Reading a minibinder interface on an AsnC-type protein

The surface this binder covers is made mainly of a helix and a neighbouring strand. The helix presents hydrophobic and acidic side chains, while the strand is rich in basic ones. They belong to an HTH asnC-type domain-containing protein from Pseudomonadota, and the 66-residue minibinder meets them with two helices.

Target sequence: MDRLDLRILDQLQRDASLTNQALAERVGLSPSACLKRVRRLKKHGVIQREVALLAPETLGTSLHMVVEVTMVRDDKPLYRDFIRRVEAAPEVTQCYQVTGEVDFVLIVNVPDMQGYDRFCDSVLYAGGGVHKFRTLISRKRNKFETRLPLGLESDVPSSPQAPTGRYRP

Starting binder: SEEKRKEVKELLKEAAEQFKEAAQNIKDMMEENKGDGEKQKQLEKLFEQLVKFYIKQFKHILARLN

Predicted complex (target, then binder):
Amino acid sequence: MDRLDLRILDQLQRDASLTNQALAERVGLSPSACLKRVRRLKKHGVIQREVALLAPETLGTSLHMVVEVTMVRDDKPLYRDFIRRVEAAPEVTQCYQVTGEVDFVLIVNVPDMQGYDRFCDSVLYAGGGVHKFRTLISRKRNKFETRLPLGLESDVPSSPQAPTGRYRP
Amino acid sequence: SEEKRKEVKELLKEAAEQFKEAAQNIKDMMEENKGDGEKQKQLEKLFEQLVKFYIKQFKHILARLN
């Protein structure tokens, strides 16, 4: 992974609808060299997929929940069964197995509390593995961002005193 | 058993605190959206649904005693 690959990734994570020609111009590559790099990044799984981000409020998914889940015990089959139910649930957009007092944190999107209640029945109450859960209704989504900081010079102040100790193989 | 009753009591207490917090948050949202009649209706419906949801959650917790 070189610096040109990182510049390509930074442009694509901001706007994946760019033509290869526009992308190449932005990063200072020929169109053929840029295309070759993008194909390699996709082939190696660095670029997993390209999707549109939707405005949920325009589509009737007006409730966003943060759900904290505690399992009855640390039991691998229970965790695997729970994760399978979560993976099958279209209401869940994110699921994290976390450190601390709870076992999982979910982001759940539903049109109303009736939809949330059906989700709870099918994913949380089903299977007998969940000890308890806490529902936090999102009041306002102040930031939603998928971009990763890539360590490019545009992300770091260009002061001469800035640390530059990162080794480049 | 006494251990089961203690567990249920703690779970009910936690659920009641969660309901109070959620209800207060909806009240705060109503205040933040004063003058928006459509949003007020949505929040009132949400509050009614929240009550039904937590009643069901209390029933689930109490069912552990059986």
């Amino acid at each position: 992974m070189d610096r040109l690959d990182l510049r390509i990734l930074d442009q694509l994570q901001r706007d994946a609808s760019l033509t290869n020609q526009a992308l190449a111009e932005r990063v200072g590559l020929s169109p053929s060299a840029c295309l070759k790099r993008v194909r390699r990044l996709k082939k190696h799984g660095v670029i997993q997929r390209e999707v549109a981000l939707l405005a949920p409020e325009t589509l009737g998914t007006s409730l966003h929940m943060v759900v904290e889940v505690t399992m009855v015990r640390d039991d691998k089959p229970l965790y695997r069964d729970f994760i399978r139910r979560v993976e099958a649930a279209p209401e869940v957009t994110q699921c994290y197995q976390v450190t601390g007092e709870v076992d999982f944190v979910l982001i759940v999107n539903v049109p109303d509390m009736q939809g949330y209640d059906r989700f709870c029945d099918s994913v949380l109450y089903a299977g007998g593995g969940v000890h308890k859960f806490r529902t936090l209704i999102s009041r306002k989504r102040n930031k939603f961002e998928t971009r990763l900081p890539l360590g490019l010079e545009s992300d770091v102040p260009s002061s001469p005193q800035a640390p530059t100790g990162r080794y480049r193989p | 058993s006494e251990e089961k009753r203690k567990e249920v009591k703690e779970l009910l207490k936690e659920a009641a605190e969660q309901f109070k917090e959620a209800a207060q948050n909806i009240k705060d949202m109503m205040e933040e959206n004063k003058g928006d009649g459509e949003k007020q209706k949505q929040l009132e419906k949400l509050f009614e649904q929240l009550v039904k949801f937590y009643i069901k959650q209390f029933k689930h917790i109490l069912a552990r005693l059986n």

All structures and effects here come from computation, not experiment. Each mutant is built on and compared with the reference, the best design so far. Residues numbered above 100 are the target's, and the others are the binder's unless stated.

Q: Leu11 rests on His131 and Lys132, and Phe53 on Met113, Tyr116, Cys120 and Phe133. Is Leu11→Thr + Phe53→Val predicted to make the binder less effective?

A: Yes, less effective. Thr11 only grazes its partners, and Val53 keeps just Met113 and Tyr116. Both smaller side chains probably leave the interface less well filled.

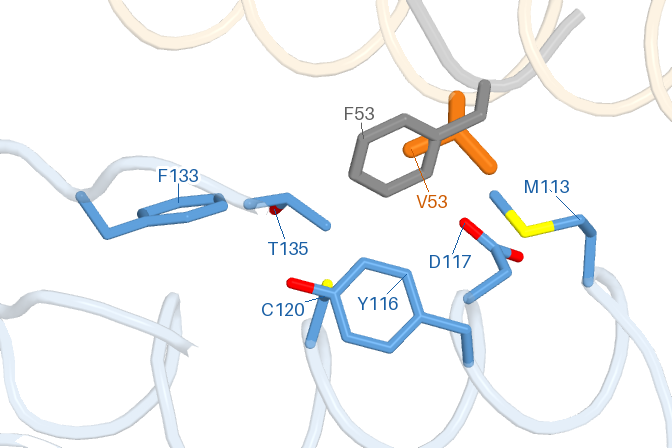
Phe53→Val near Met113, Tyr116, Cys120 and Phe133, with the old side chain gray, the new one orange and target residues blue. These views use one predicted model apiece and draw its polar contacts as dashes; the description keeps to bonds found in a majority of the models.

Q: Lys56 forms salt bridges with Asp117 and Asp121. Is binding expected to improve with Leu11→Thr + Lys56→Tyr?

A: No, it is far worse, and no reliable pose emerges. Tyrosine cannot supply the positive charge these aspartates invite, though Thr11 may share the blame.

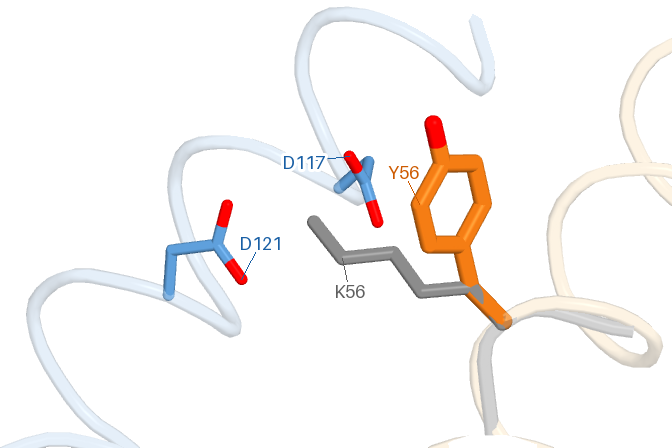
Lys56→Tyr beside Asp117 and Asp121, overlaid on the reference pose.

Q: Met29 lies against Arg139. Will Met29→Arg + Lys56→Ile, which also replaces the bridging lysine, bind worse in the model?

A: Yes, far worse, with no dependable placement. Losing the salt bridges and putting a positive charge near Arg139 could both contribute.

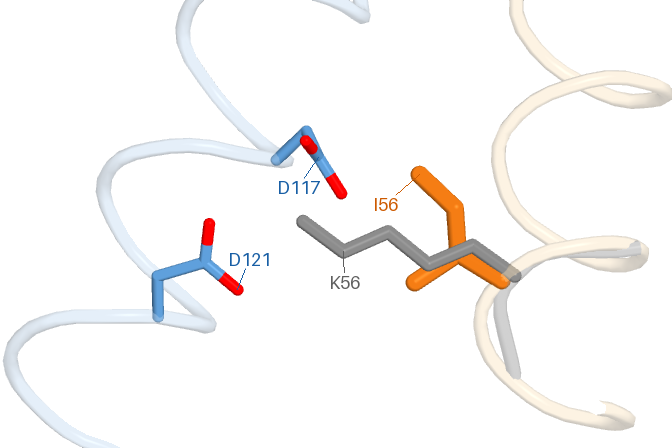
Lys56→Ile beside Asp117 and Asp121, overlaid on the reference pose.

Q: Met29 touches Arg139, His60 touches Tyr125, and Arg64 hydrogen-bonds to His131. Does Met29→Tyr + His60→Arg + Arg64→Ser weaken predicted binding?

A: Yes, it does. Arg60 gains a salt bridge to Asp121, but Tyr29 hardly meets Arg139 and the short Ser64 lets go of His131. The losses apparently outweigh the gain.

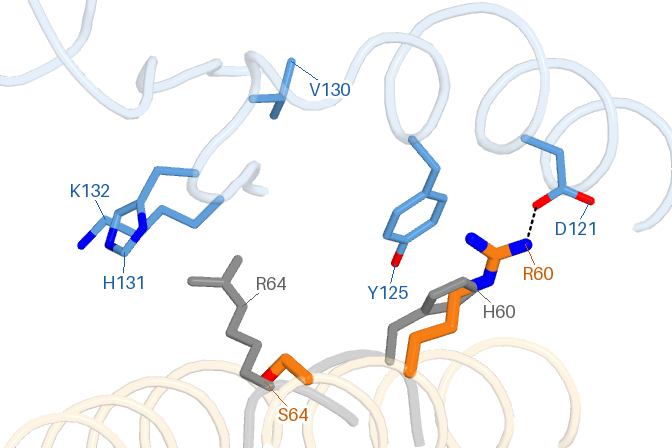
His60→Arg + Arg64→Ser near Asp121, Tyr125 and His131.

Q: Gln18 rests on Arg134, Leu46 sits on the target's Leu63 and Met113, and Gln57 brushes Tyr125 and Phe133. Is the binder predicted to bind better with Gln18→Asn + Leu46→Asp + Gln57→Lys?

A: Yes, better, and this mutant replaces the start as the reference. Each new side chain hydrogen-bonds to target backbone: Asn18 at Thr135, Asp46 at Met113 and Lys57 at Phe133. Ala22, Asn25 and Ile26 also engage Ile137. Backbone bonds may fix the helices in register, although no single substitution can be credited.

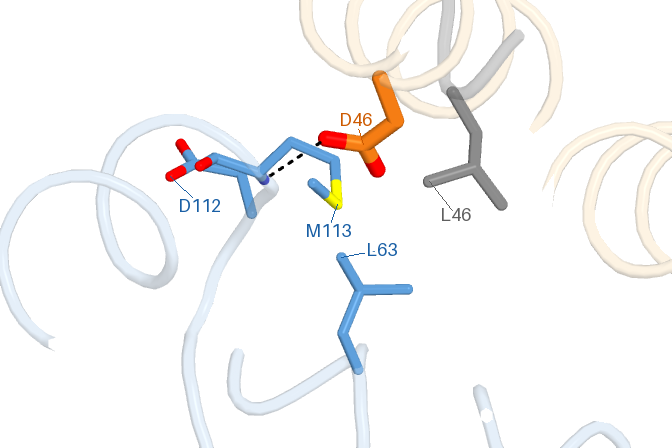
Leu46→Asp beside the target's Leu63, Asp112 and Met113.

Q: Glu21 pairs with Arg134, while Phe53 lies against the target helix and Phe133. Is the Glu21→Ala + Phe53→Tyr mutant expected to bind worse?

A: Yes, far worse, and its pose is uncertain. Alanine cannot form the salt bridge, and tyrosine's hydroxyl may fit poorly in a largely hydrophobic patch.

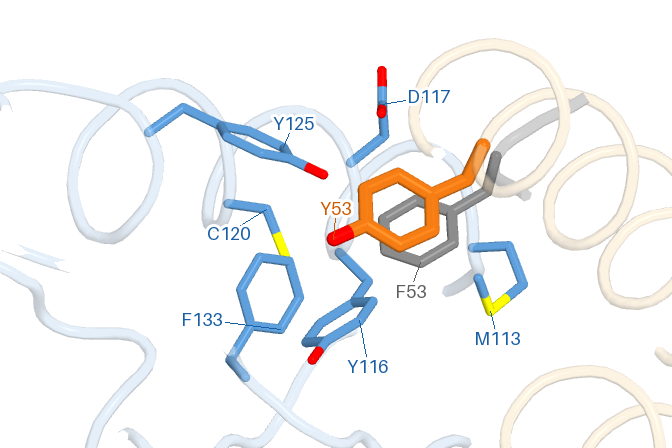
Phe53→Tyr among Met113, Tyr116, Cys120 and Phe133, overlaid on the reference pose.

Q: Glu32 pairs with Arg139, Lys57 bonds to Phe133, and His60 touches Tyr125. Does Glu32→Asp + Lys57→Arg + His60→Arg render the modelled binder less effective?

A: No, about equally effective, so the reference stays. Asp32 and Arg57 preserve the old charges and contacts. Arg60 adds a bridge to Asp121 without evident net benefit.

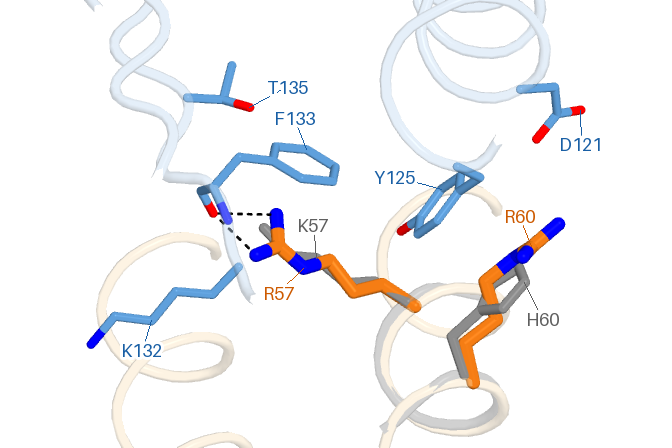
Lys57→Arg + His60→Arg near Asp121, Tyr125 and Phe133.

Q: Met29 now only skims the target's Ser62, Leu63, Ile137 and Arg139, and Lys39 brushes that same serine. Does predicted binding improve with Met29→Val + Lys39→Tyr?

A: No, it worsens. Val29 meets Tyr167 and Tyr39 bonds to the backbone of Arg166 and Arg168, but the Ile137 contacts disappear. The target's tail may be a poor substitute for its strand.

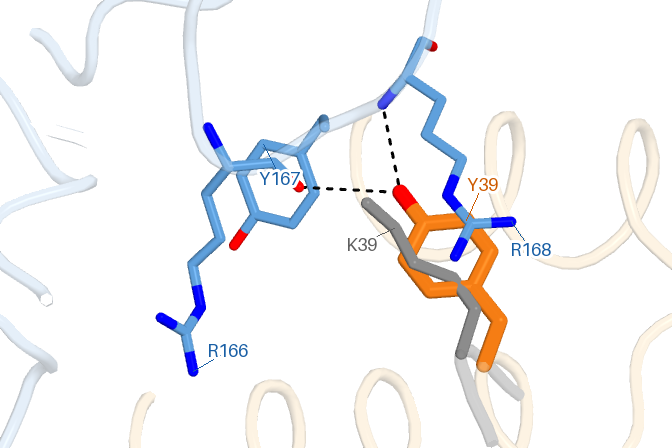
Lys39→Tyr near Arg166, Tyr167 and Arg168, with the old binder overlaid on the new pose.

Q: Leu11 touches His131 and Lys132, while Glu14 and Glu21 pair with Lys132 and Arg134 respectively. Will Leu11→Tyr + Glu14→Trp + Glu21→Tyr bind worse in the model?

A: Yes, worse. Tyr11 bonds to the Phe133 backbone and Trp14 lies along the strand, but Tyr21 finds no lasting partner. Aromatic bulk seems not to repay the lost salt bridges and Asn18's lost backbone bond.

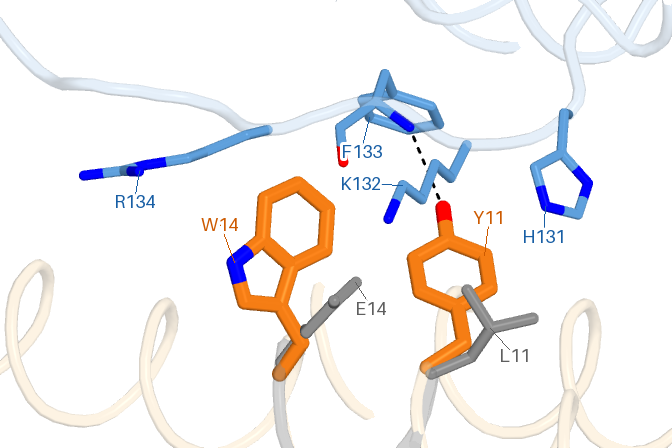
Leu11→Tyr + Glu14→Trp along His131 to Arg134.

Q: Asn18 and Lys57 bond to the backbone at Thr135 and Phe133. Is Asn18→Val + Lys57→Met predicted to make the binder less effective?

A: Yes, far less. Met57 still touches Phe133, but neither new side chain keeps its hydrogen bond, and the Ile137 contacts go too. This suggests the polar pair helps anchor the binder.

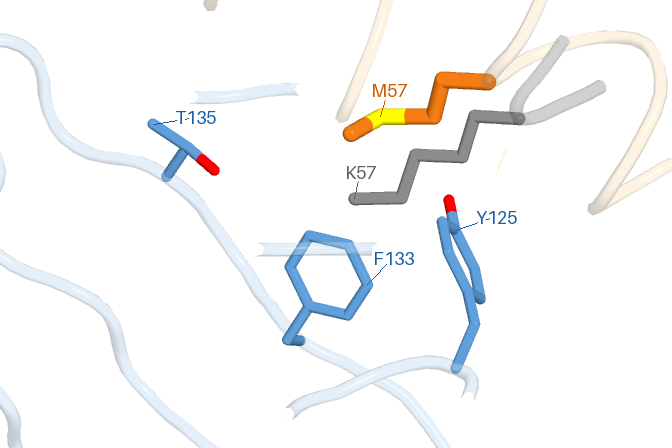
Lys57→Met near Tyr125, Phe133 and Thr135.

Q: Glu21 pairs with Arg134, Met29 makes only glancing contacts, and Lys57 holds Phe133. Is binding expected to be better with Glu21→Gln + Met29→Gln + Lys57→Gln?

A: No, worse. Gln57 keeps the backbone bond, but Gln29 has no stable partner, and the Arg134 bridge and Ile137 contacts vanish. Neutral amides may be inadequate replacements for the charges.

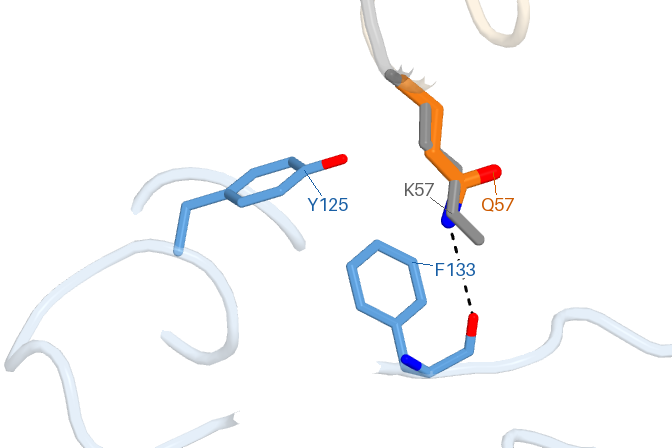
Lys57→Gln near Tyr125 and Phe133.

Q: Leu11 rests on His131 and Lys132, and Leu50 on Met113. Is the Leu11→Ile + Leu50→Phe mutant predicted to bind worse?

A: Yes, worse. Ile11 retains only His131, Phe50 meets Ile137 instead of Met113, and Asp46 loses its hold. Shape appears to matter even among hydrophobic side chains.

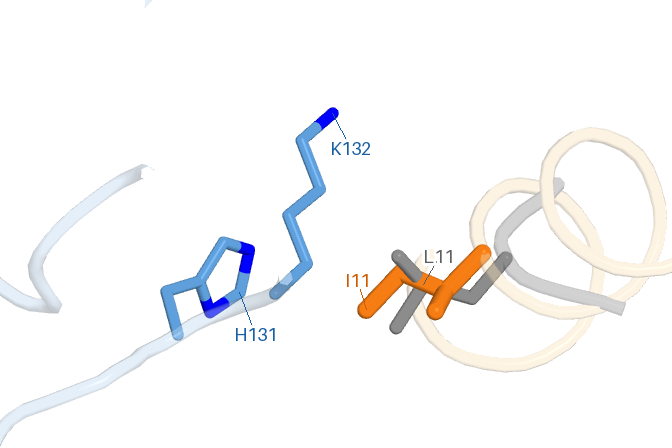
Leu11→Ile beside His131 and Lys132.

Q: Glu7 touches His131, Glu32 pairs with Arg139, and Lys45 has no regular target partner. Does Glu7→Tyr + Glu32→Tyr + Lys45→Leu weaken computed binding?

A: Yes, greatly. Tyr7 gains a hydrogen bond to His131, but neither Tyr32 nor Leu45 engages the target. The missing Arg139 bridge is a plausible cause.

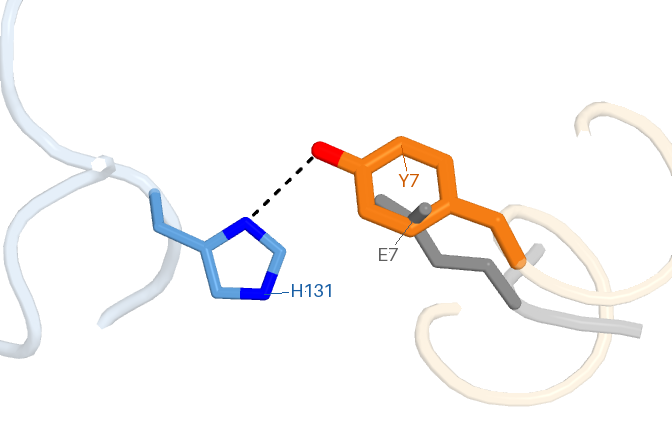
Glu7→Tyr beside His131.

Q: Glu48 makes no lasting target contact, while Phe53 touches Met113, Tyr116, Asp117, Cys120 and Phe133. Does the modelled binder bind better with Glu48→Pro + Phe53→Leu?

A: Yes, better, and both substitutions enter the reference. Leu53 rests on just Tyr116 and Asp117, and Pro48 stays off the target. The contacts do not explain the gain, and proline usually strains a helix.

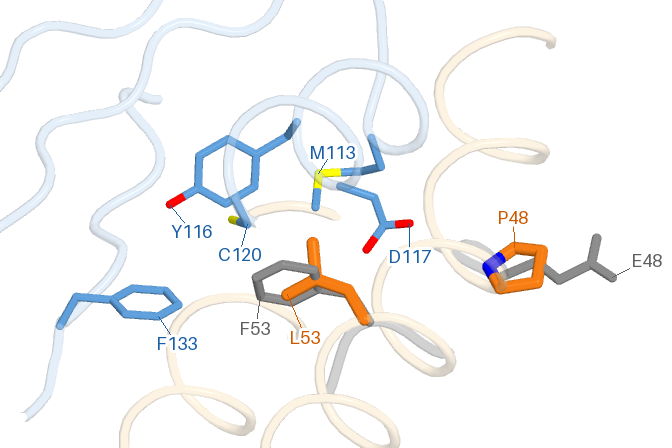
Glu48→Pro + Phe53→Leu, shown with Met113, Tyr116, Asp117, Cys120 and Phe133.

Q: Glu21 pairs with Arg134, Asn25 bonds to the Ile137 backbone, and Lys56 bridges Asp117 and Asp121. Is Glu21→Phe + Asn25→Leu + Lys56→Gln expected to bind worse?

A: Yes, far worse, with no trustworthy pose. Removing charged anchors from both helices probably costs too much.

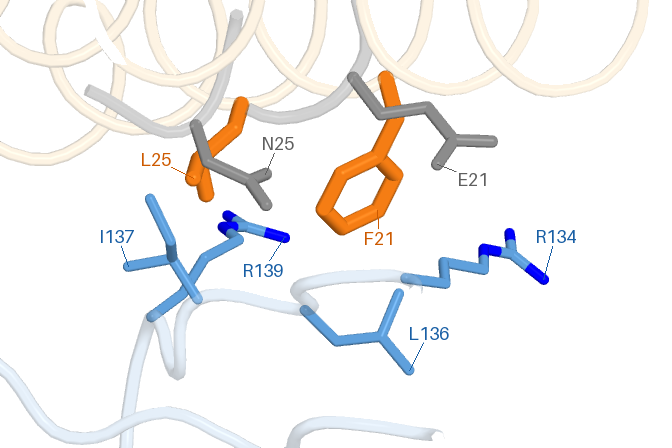
Glu21→Phe + Asn25→Leu near Arg134, Ile137 and Arg139, overlaid on the reference pose.

Q: Ala22 touches Ile137, Asn25 contacts Ile137 and Arg139, and Glu32 pairs with Arg139. Is Ala22→Asn + Asn25→Thr + Glu32→Asp predicted to make the binder less effective?

A: No, more effective, and it becomes the reference. Asn22 bonds to the backbone of Thr135 and Ile137, Thr25 lies against Ile137 and Arg139, and Asp32 keeps the salt bridge. Position 22 seems to take over and extend the backbone bonding of position 25, though its effect is not isolated.

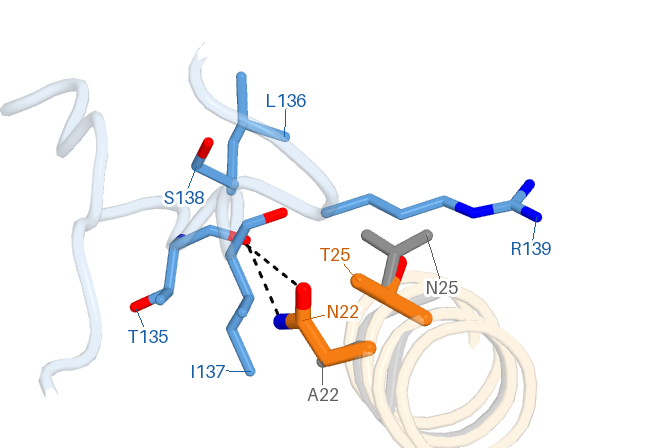
Ala22→Asn + Asn25→Thr along Thr135 to Arg139.

This last mutant is the best overall, predicted to bind far better than the start. It carries Gln18→Asn + Ala22→Asn + Asn25→Thr + Glu32→Asp + Leu46→Asp + Glu48→Pro + Phe53→Leu + Gln57→Lys.

Final binder: SEEKRKEVKELLKEAAENFKENAQTIKDMMEDNKGDGEKQKQLEKDFPQLVKLYIKKFKHILARLN

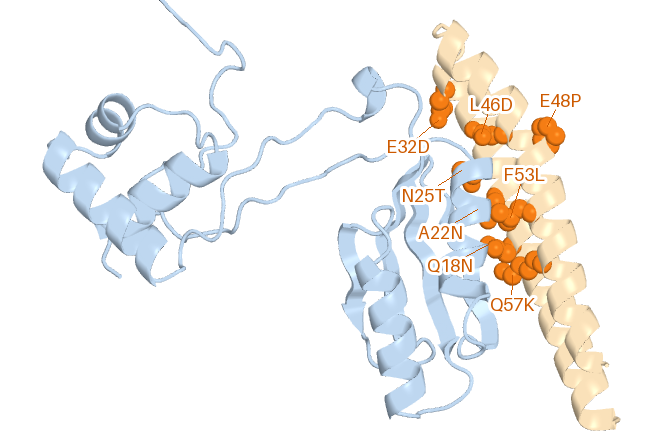
The final complex, with the target pale blue, the binder pale orange and side chains that differ from the start as orange spheres.

For this target, the predictions favor polar side chains that reach its backbone: asparagine at binder positions 18 and 22, aspartate at 46, and lysine or arginine at 57. They also favor complementary charges, with acids at 14, 21 and 32 facing Lys132, Arg134 and Arg139, and lysine at 56 facing Asp117 and Asp121. Leucines at 11, 50 and 53 supply packing, Thr25 and Ile26 cover Ile137, and Arg64 bonds to His131.

The predictions disfavor trading salt bridges for aromatic or other neutral side chains, making the backbone-bonding positions hydrophobic, and giving up Ile137 for contacts elsewhere. Because the substitutions come in groups, these broad patterns are firmer than the case for any one residue.